The starting design is a 67-residue helical minibinder directed at a bacterial DUF4286 family protein.

Target sequence: MAKYAFIVLTNPVEGKESEYNDWYNRQHIPDVLNVPGFVSAQRFRLADTQMNRDENRAHKYLAIYEIETDDLAGTLKELRARAGTAEIVPSDAIDMKKVATHIFTPVAEKVLASAVSRPRRVA

Starting binder: MSPWDAFKLRTEEIVAENPGLSDEELVKLAKELLENDPEFRPHYDTFKFQALLIVKQMKEKLRKANQ

Structure prediction before any mutation:
């Protein structure tokens, strides 16, 4: 099966951040992972420290899903069909004004730091 | 007004204007709005996610207003 990374950038509605995180963690993530082909999910919050001082901070939260499927179009069609139903329950705590999503395919295998040979730095 | 705020308002108007329609019929009208309006069409799948919730919340708001 082919692998994909599904990247979702979102924000809570002003004043509803606790509700947004509770819904996302307890309801939304399990609902999405029930779609055949979704194999893992992890959520992140934008860190206070960023690489550049003028970095774009439009999105406070990130969800990364791993998808494994022989039929990405069919997998996404099923996700879209369930969205907003009892199978993937929506919430009014998520701000829909700036949702951004992207799907990526790998161009190489995962590389761990422990698998990389490095010359010892000598002063 | 953001495209999201405009879509939500238009969907609420559809609910208010069609008191005899089921949730399913109203969601279908909201989906048609998303497909047919150039402002909304790029956001079809994202905004569709909330259509049923908007319909249900607006119906409840109208029910309370009639108590």
């Amino acid at each position: 099966m082919a692998k994909y990374a599904f990247i979702v950038l979102t924000n809570p509605v002003e004043g509803k951040e606790s509700e947004y995180n509770d819904w996302y963690n307890r309801q939304h993530i399990p609902d999405v992972l029930n779609v055949p082909g979704f194999v893992s999910a992890q959520r992140f919050r934008l860190a206070d420290t960023q690489m550049n001082r003028d970095e774009n901070r439009a999105h406070k939260y990130l969800a990364i899903y791993e998808i494994e499927t022989d039929d990405l179009a069919g997998t996404l069609k099923e996700l879209r069909a369930r969205a907003g139903t009892a199978e993937i329950v929506p919430s009014d705590a998520i701000d829909m004004k700036k949702v951004a999503t992207h799907i990526f395919t790998p161009v190489a295998e995962k590389v761990l730091a422990s698998a990389v040979s490095r010359p010892r730095r000598v002063a | 007004m953001s495209p999201w705020d405009a879509f939500k308002l238009r969907t609420e108007e559809i609910v208010a204007e069609n008191p005899g329609l089921s949730d399913e019929e109203l969601v279908k009208l909201a989906k048609e709005l998303l497909e047919n309006d150039p402002e909304f069409r790029p956001h079809y799948d994202t905004f569709k996610f909330q259509a049923l919730l908007i319909v249900k919340q607006m119906k409840e708001k109208l029910r309370k207003a009639n108590q």

The binder rests mainly on its third helix, which lies against a largely loop-built surface of the target. Binder F49 sits among target W23, H28, A83, G84 and P90, while binder L53 covers target P90, S91 and D92. Binder K48 and Q50 hydrogen-bond to the target backbone at R80 and S91, respectively, and binder Q57 to target D92. Binder D45 lies against target R80, and binder T46 against target M96 and V99. Near the binder's N-terminus, S2 meets target K97, and W4 meets both M96 and K97.

All structures and binding effects described here are computed predictions, not measurements. Each variant is built on, and compared with, the best design so far, called the incumbent. Mutations always refer to the binder.

## Variant 1: A51F

Binder A51, in helix 3, has no steady contact with the target. With phenylalanine in its place, the modelled interaction gets much stronger, and the variant becomes the incumbent.

The new ring only grazes target G84, but contacts shift elsewhere. Binder D5 gains a salt bridge to target K97, binder K31 a hydrogen bond to the target A83 backbone, and binder F47 a contact with target M96. Binder S2, T46 and F49 loosen from target K97, M96 and W23, respectively. The larger side chain may help by changing how the whole binder settles.

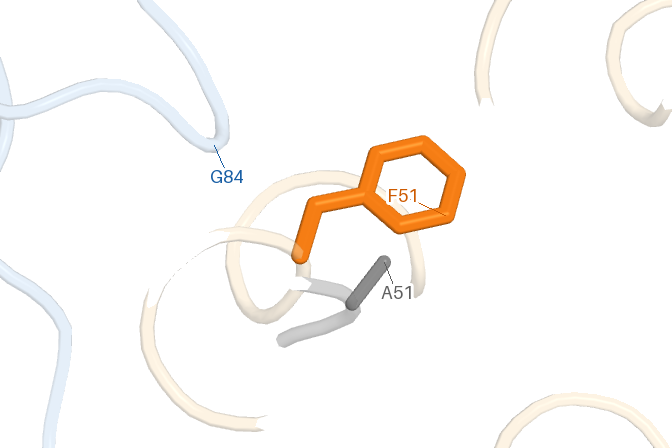
A51F beside target G84, with the old side chain in gray, the new one in orange and target residues in blue. Throughout, dashed lines are the polar contacts of just the one model drawn; the text counts only contacts that most of the models share.

## Variant 2: E24K

This mutation reverses a charge in binder helix 2, where E24 makes no lasting target contact. The result is a large predicted loss, and the incumbent stays.

The lysine also remains clear of the target, yet the salt bridge from binder D5 to target K97 disappears. Local contacts do not explain this distant effect.

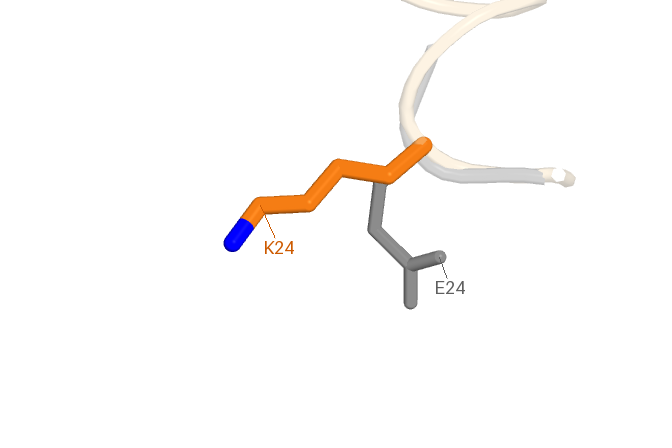
E24K, with no target residue near enough to draw.

## Variant 3: S2D

Binder S2, in the N-terminal loop, brushes target K97 and is replaced by aspartate. Predicted affinity decreases sharply, so the mutation is set aside.

The binder can no longer be placed reliably. An acid beside a lysine would ordinarily seem favorable, and the cause is unclear.

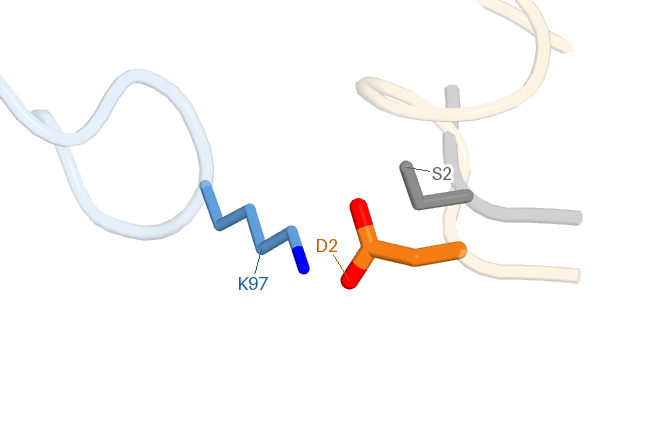
S2D next to target K97.

## Variant 4: F47H

Binder F47 lies against target M96, and histidine offers a smaller, more polar ring. The modelled interaction gets much weaker, and phenylalanine is retained.

No dependable binding arrangement emerges. Methionine's nonpolar side chain plausibly suits a phenyl ring better than one whose nitrogens need hydrogen-bond partners.

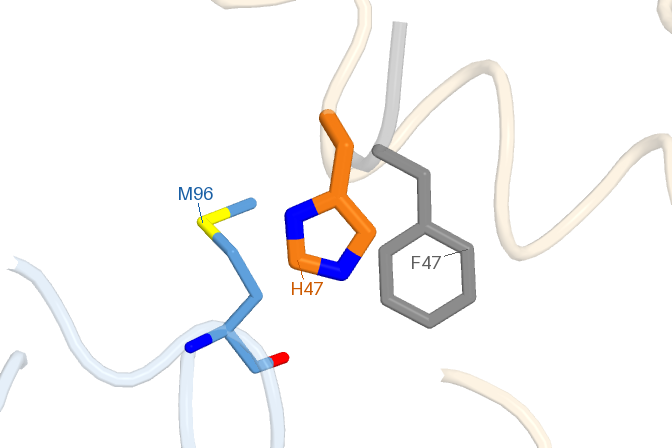
F47H near target M96, overlaid on the earlier design's pose.

## Variant 5: W4Y/D5R/K31R/F47L

Binder W4 touches target M96 and K97, D5 pairs with target K97, K31 hydrogen-bonds to the target backbone at A81 and A83, and F47 meets target M96. Changing them together brings a large predicted loss, and none is kept.

The binder's placement becomes uncertain. Arginine at position 5 would face a like charge, and the smaller residues at 4 and 47 might cover target M96 less well, but no single cause is isolated.

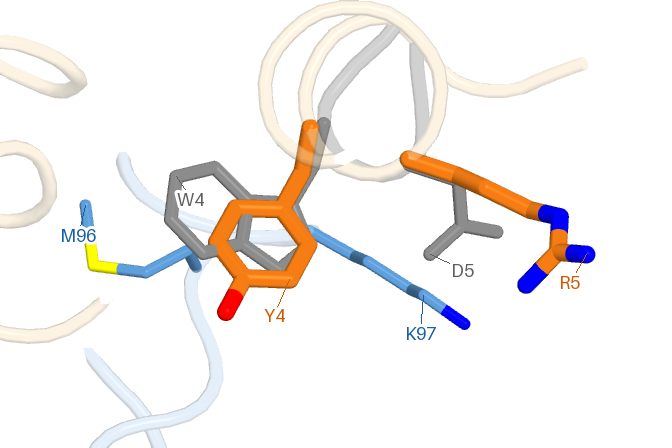
W4Y and D5R near target M96 and K97, overlaid on the earlier design's pose.

## Variant 6: K48I

Binder K48 lies against target R80 and A83, hydrogen-bonds to the R80 backbone, and makes a backbone-to-backbone hydrogen bond with target G84. On substitution with isoleucine, predicted affinity increases, giving a new incumbent.

Isoleucine keeps the packing and the G84 bond. Binder K31 now bonds to the target R80 backbone instead, while binder Q57 loses its bond to target D92. Removing a positive charge beside the target's arginine may account for the improvement.

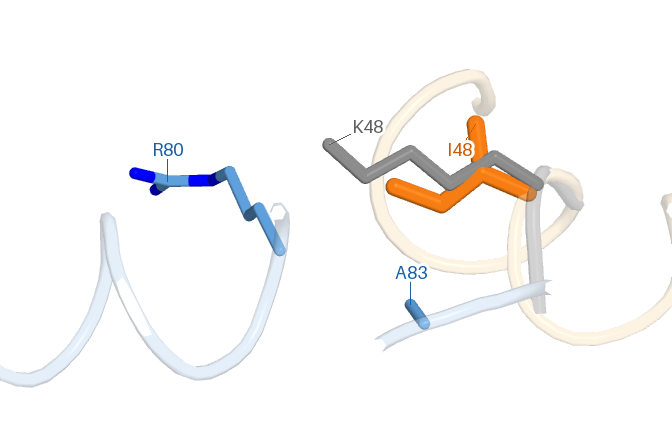
K48I beside target R80 and A83.

## Variant 7: H43M

Binder H43, in the loop before helix 3, has no consistent target contact. Methionine here makes the modelled interaction much weaker and is not adopted.

The complex has no well-defined arrangement. Interface contacts offer no explanation, although the histidine might help shape the approach to helix 3.

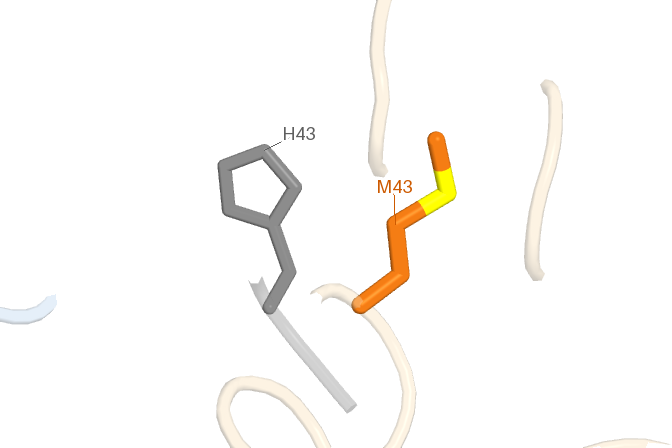
H43M overlaid on the earlier design's pose, with no target residue within drawing range.

## Variant 8: G20D

Aspartate replaces binder G20, a loop residue that does not engage the target. Predicted affinity is essentially unchanged, and the incumbent stands.

The new side chain finds no target partner either, which suggests that this loop can accommodate an acid without disturbing the interface.

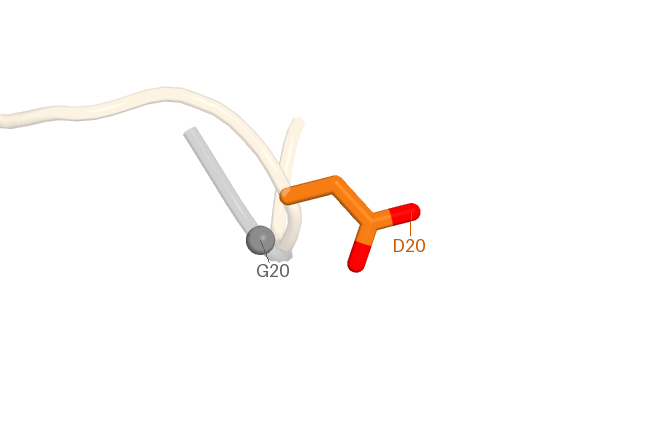
G20D, with no target residue close enough to show.

## Variant 9: L53K

Binder L53, in helix 3, rests on target P90 and D92. Exchanging it for lysine produces a large predicted loss, so leucine stays.

Lysine keeps both contacts and adds a salt bridge to target D92, and binder Q57 regains its bond to that residue. However, binder Q50 loses its hydrogen bond to the target S91 backbone. The new charge pair apparently cannot make up for that bond and for leucine's nonpolar fit against proline.

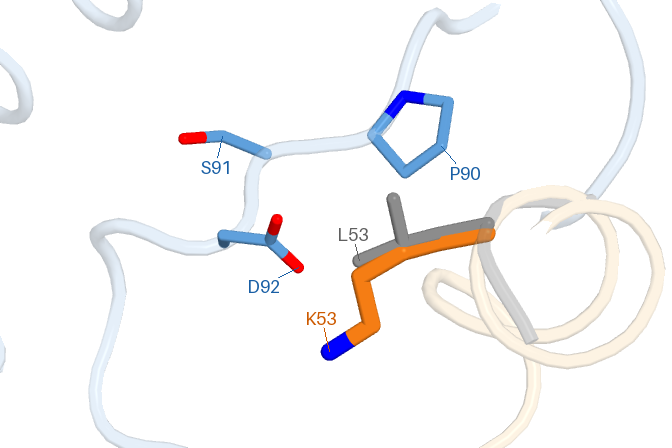
L53K alongside target P90, S91 and D92.

## Variant 10: S2Y/D5F/I48F/L52Q

Binder S2 skims target K97, D5 forms a salt bridge with it, and I48 lies against target R80 and A83. Binder L52 touches target T85, A86 and P90, and both I48 and L52 bond to target G84 through the backbone. With all four replaced, predicted affinity decreases steeply, and the set is discarded.

The model cannot settle on a placement. Removing the acid at position 5 and making position 52 polar are both plausible causes, but their effects cannot be separated from the rest.

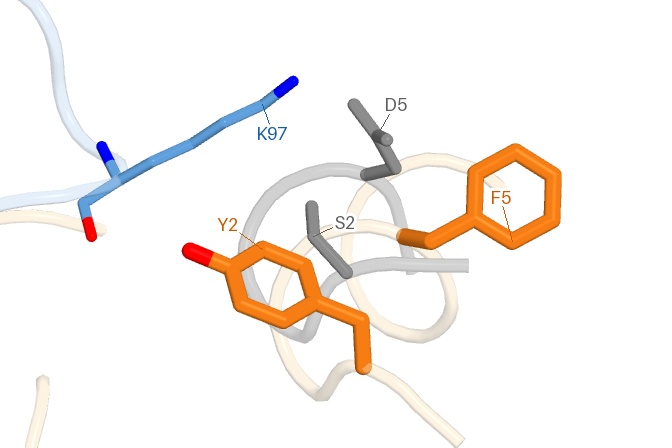
S2Y and D5F near target K97, overlaid on the earlier design's pose.

## Variant 11: Q50E

Binder Q50 hydrogen-bonds to the target S91 backbone and touches target M96. Glutamate has nearly the same shape but carries a charge. The modelled interaction gets far weaker, leaving the incumbent in place.

No reliable complex is predicted. Glutamate lacks the amide hydrogens that could bond to a backbone carbonyl, and its charge near target D92 may add to the cost.

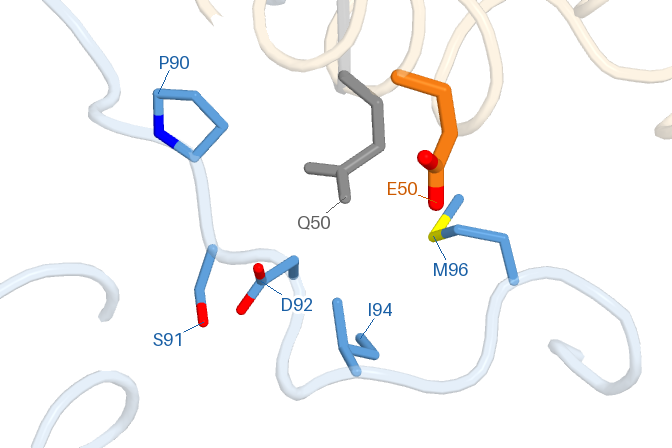
Q50E near target P90, S91, D92, I94 and M96, overlaid on the earlier design's pose.

## Variant 12: S2D/E24K/T46I/I48Q

In the incumbent, S2 lightly touches target K97, E24 has no target partner, and T46 meets target V99. Binder I48 contacts target R80 and A83 and bonds to the G84 backbone. The combination yields a predicted gain, and all four mutations are carried forward.

Binder D2 now sits more firmly against target K97, K24 remains unengaged, and I46 keeps the contact with target V99. Binder Q48 retains target A83 and the G84 bond but leaves R80, and binder Q57 bonds to target D92 again.

Isoleucine is a natural partner for valine, and glutamine keeps position 48 uncharged, but no one mutation can be credited. S2D and E24K each gave a large predicted loss alone in an earlier incumbent, so their effects seem to depend on context.

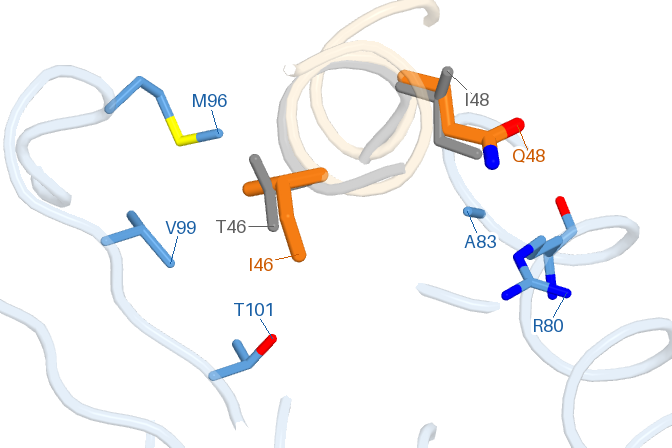
I48Q and T46I among target R80, A83, M96, V99 and T101.

## Variant 13: W4Y/K31M/F47V/F49I

Binder W4 meets target M96 and K97, and K31 hydrogen-bonds to the target backbone at R80, A81 and A83. Binder F47 touches target M96, while F49 nestles among target H28, L79, A83 and I88. Replacing all four causes a large predicted loss, and the incumbent is unchanged.

Binder Y4 keeps only target M96, V47 scarcely reaches it, and M31 merely brushes the backbone that lysine bonded. Binder I49 touches target A83 and M96 but leaves H28, L79 and I88, and binder Q48 loses its G84 bond. Reduced aromatic bulk and lost hydrogen bonds probably both contribute.

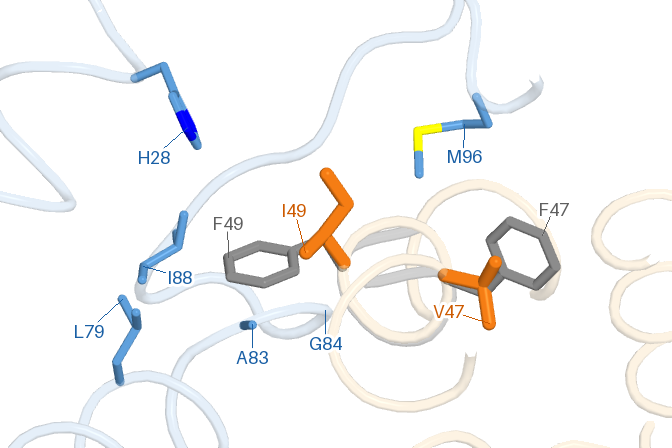
F49I and F47V with target H28, L79, A83, G84, I88 and M96.

## Variant 14: L52T

Binder L52 spans target T85, A86 and P90 and shares a backbone hydrogen bond with target G84. With threonine, predicted affinity decreases greatly, so leucine is kept.

Threonine touches only target G84 and T85, and the backbone bond is gone. Binder F51 also leaves target G84, although binder L53 picks up target S91. The shorter, more polar side chain seems unable to bridge this loop.

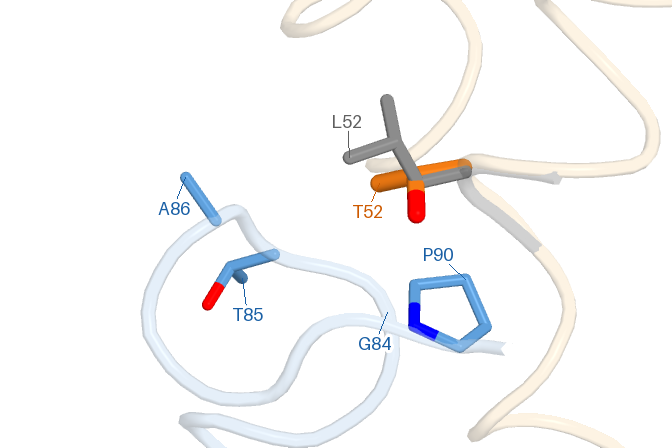
L52T against target G84, T85, A86 and P90.

## Variant 15: F51N

Binder F51, now resting against target G84, becomes asparagine. The modelled interaction gets weaker, and the mutation is dropped.

Asparagine still touches target G84, but binder K31 and Q48 lose their hydrogen bonds to the target backbone at A81 and G84, respectively. A small polar residue may support the neighboring contacts less well.

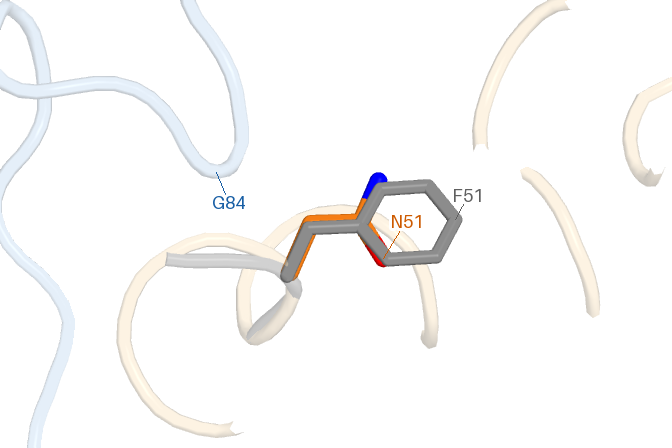
F51N next to target G84.

## Variant 16: F51L

Leucine replaces the same binder phenylalanine beside target G84. Predicted affinity holds about level, and the incumbent remains.

Leucine touches target G84 only lightly, and binder L52 loses contact with target P90. Taken with the poorer predictions for alanine and asparagine, this suggests that position 51 needs nonpolar bulk more than an aromatic ring.

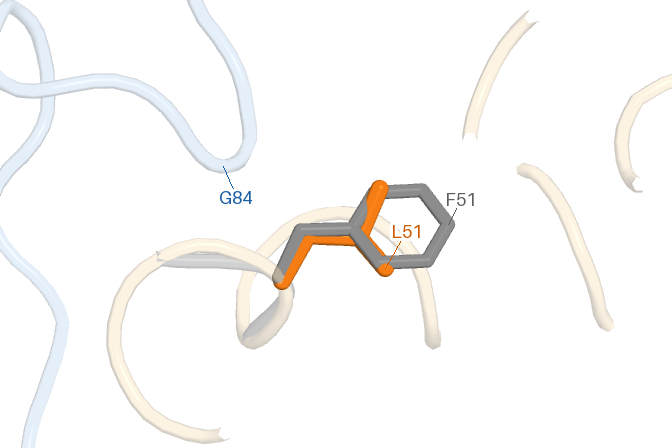
F51L next to target G84.

## What the target wants from a binder

The best design is variant 12, which differs from the start by S2D/E24K/T46I/K48Q/A51F. Its interface is confidently modelled, and its predicted affinity is much higher than that of the starting design.

Final binder: MDPWDAFKLRTEEIVAENPGLSDKELVKLAKELLENDPEFRPHYDIFQFQFLLIVKQMKEKLRKANQ

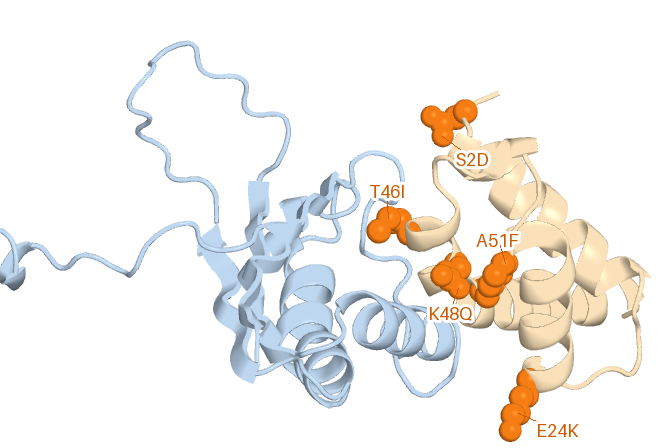
The final complex, with the target in pale blue, the binder in pale orange and side chains that differ from the start as orange spheres.

The predictions favor a largely nonpolar face on binder helix 3. It carries leucines at 52 and 53 around target P90, phenylalanine at 47 against target M96, and phenylalanine or leucine at 51 beside target G84. Binder F49, among target H28, L79, A83 and I88, and W4, against target M96 and K97, also appear worth keeping, although they were changed only in combination.

Among polar contacts, the models favor glutamine at binder position 50 for the target S91 backbone and an uncharged residue at 48 beside target R80. The best design also uses binder K31 to bond to the target backbone at R80, A81 and A83, and pairs binder D5 and D45 with target K97 and R80, respectively, though none of these was tested alone.

The predictions argue against polar replacements at binder positions 47, 51, 52 and 53, even one that adds a salt bridge, and against an acid at 50. They also advise against assuming that a residue without target contacts, such as binder H43, is free to change.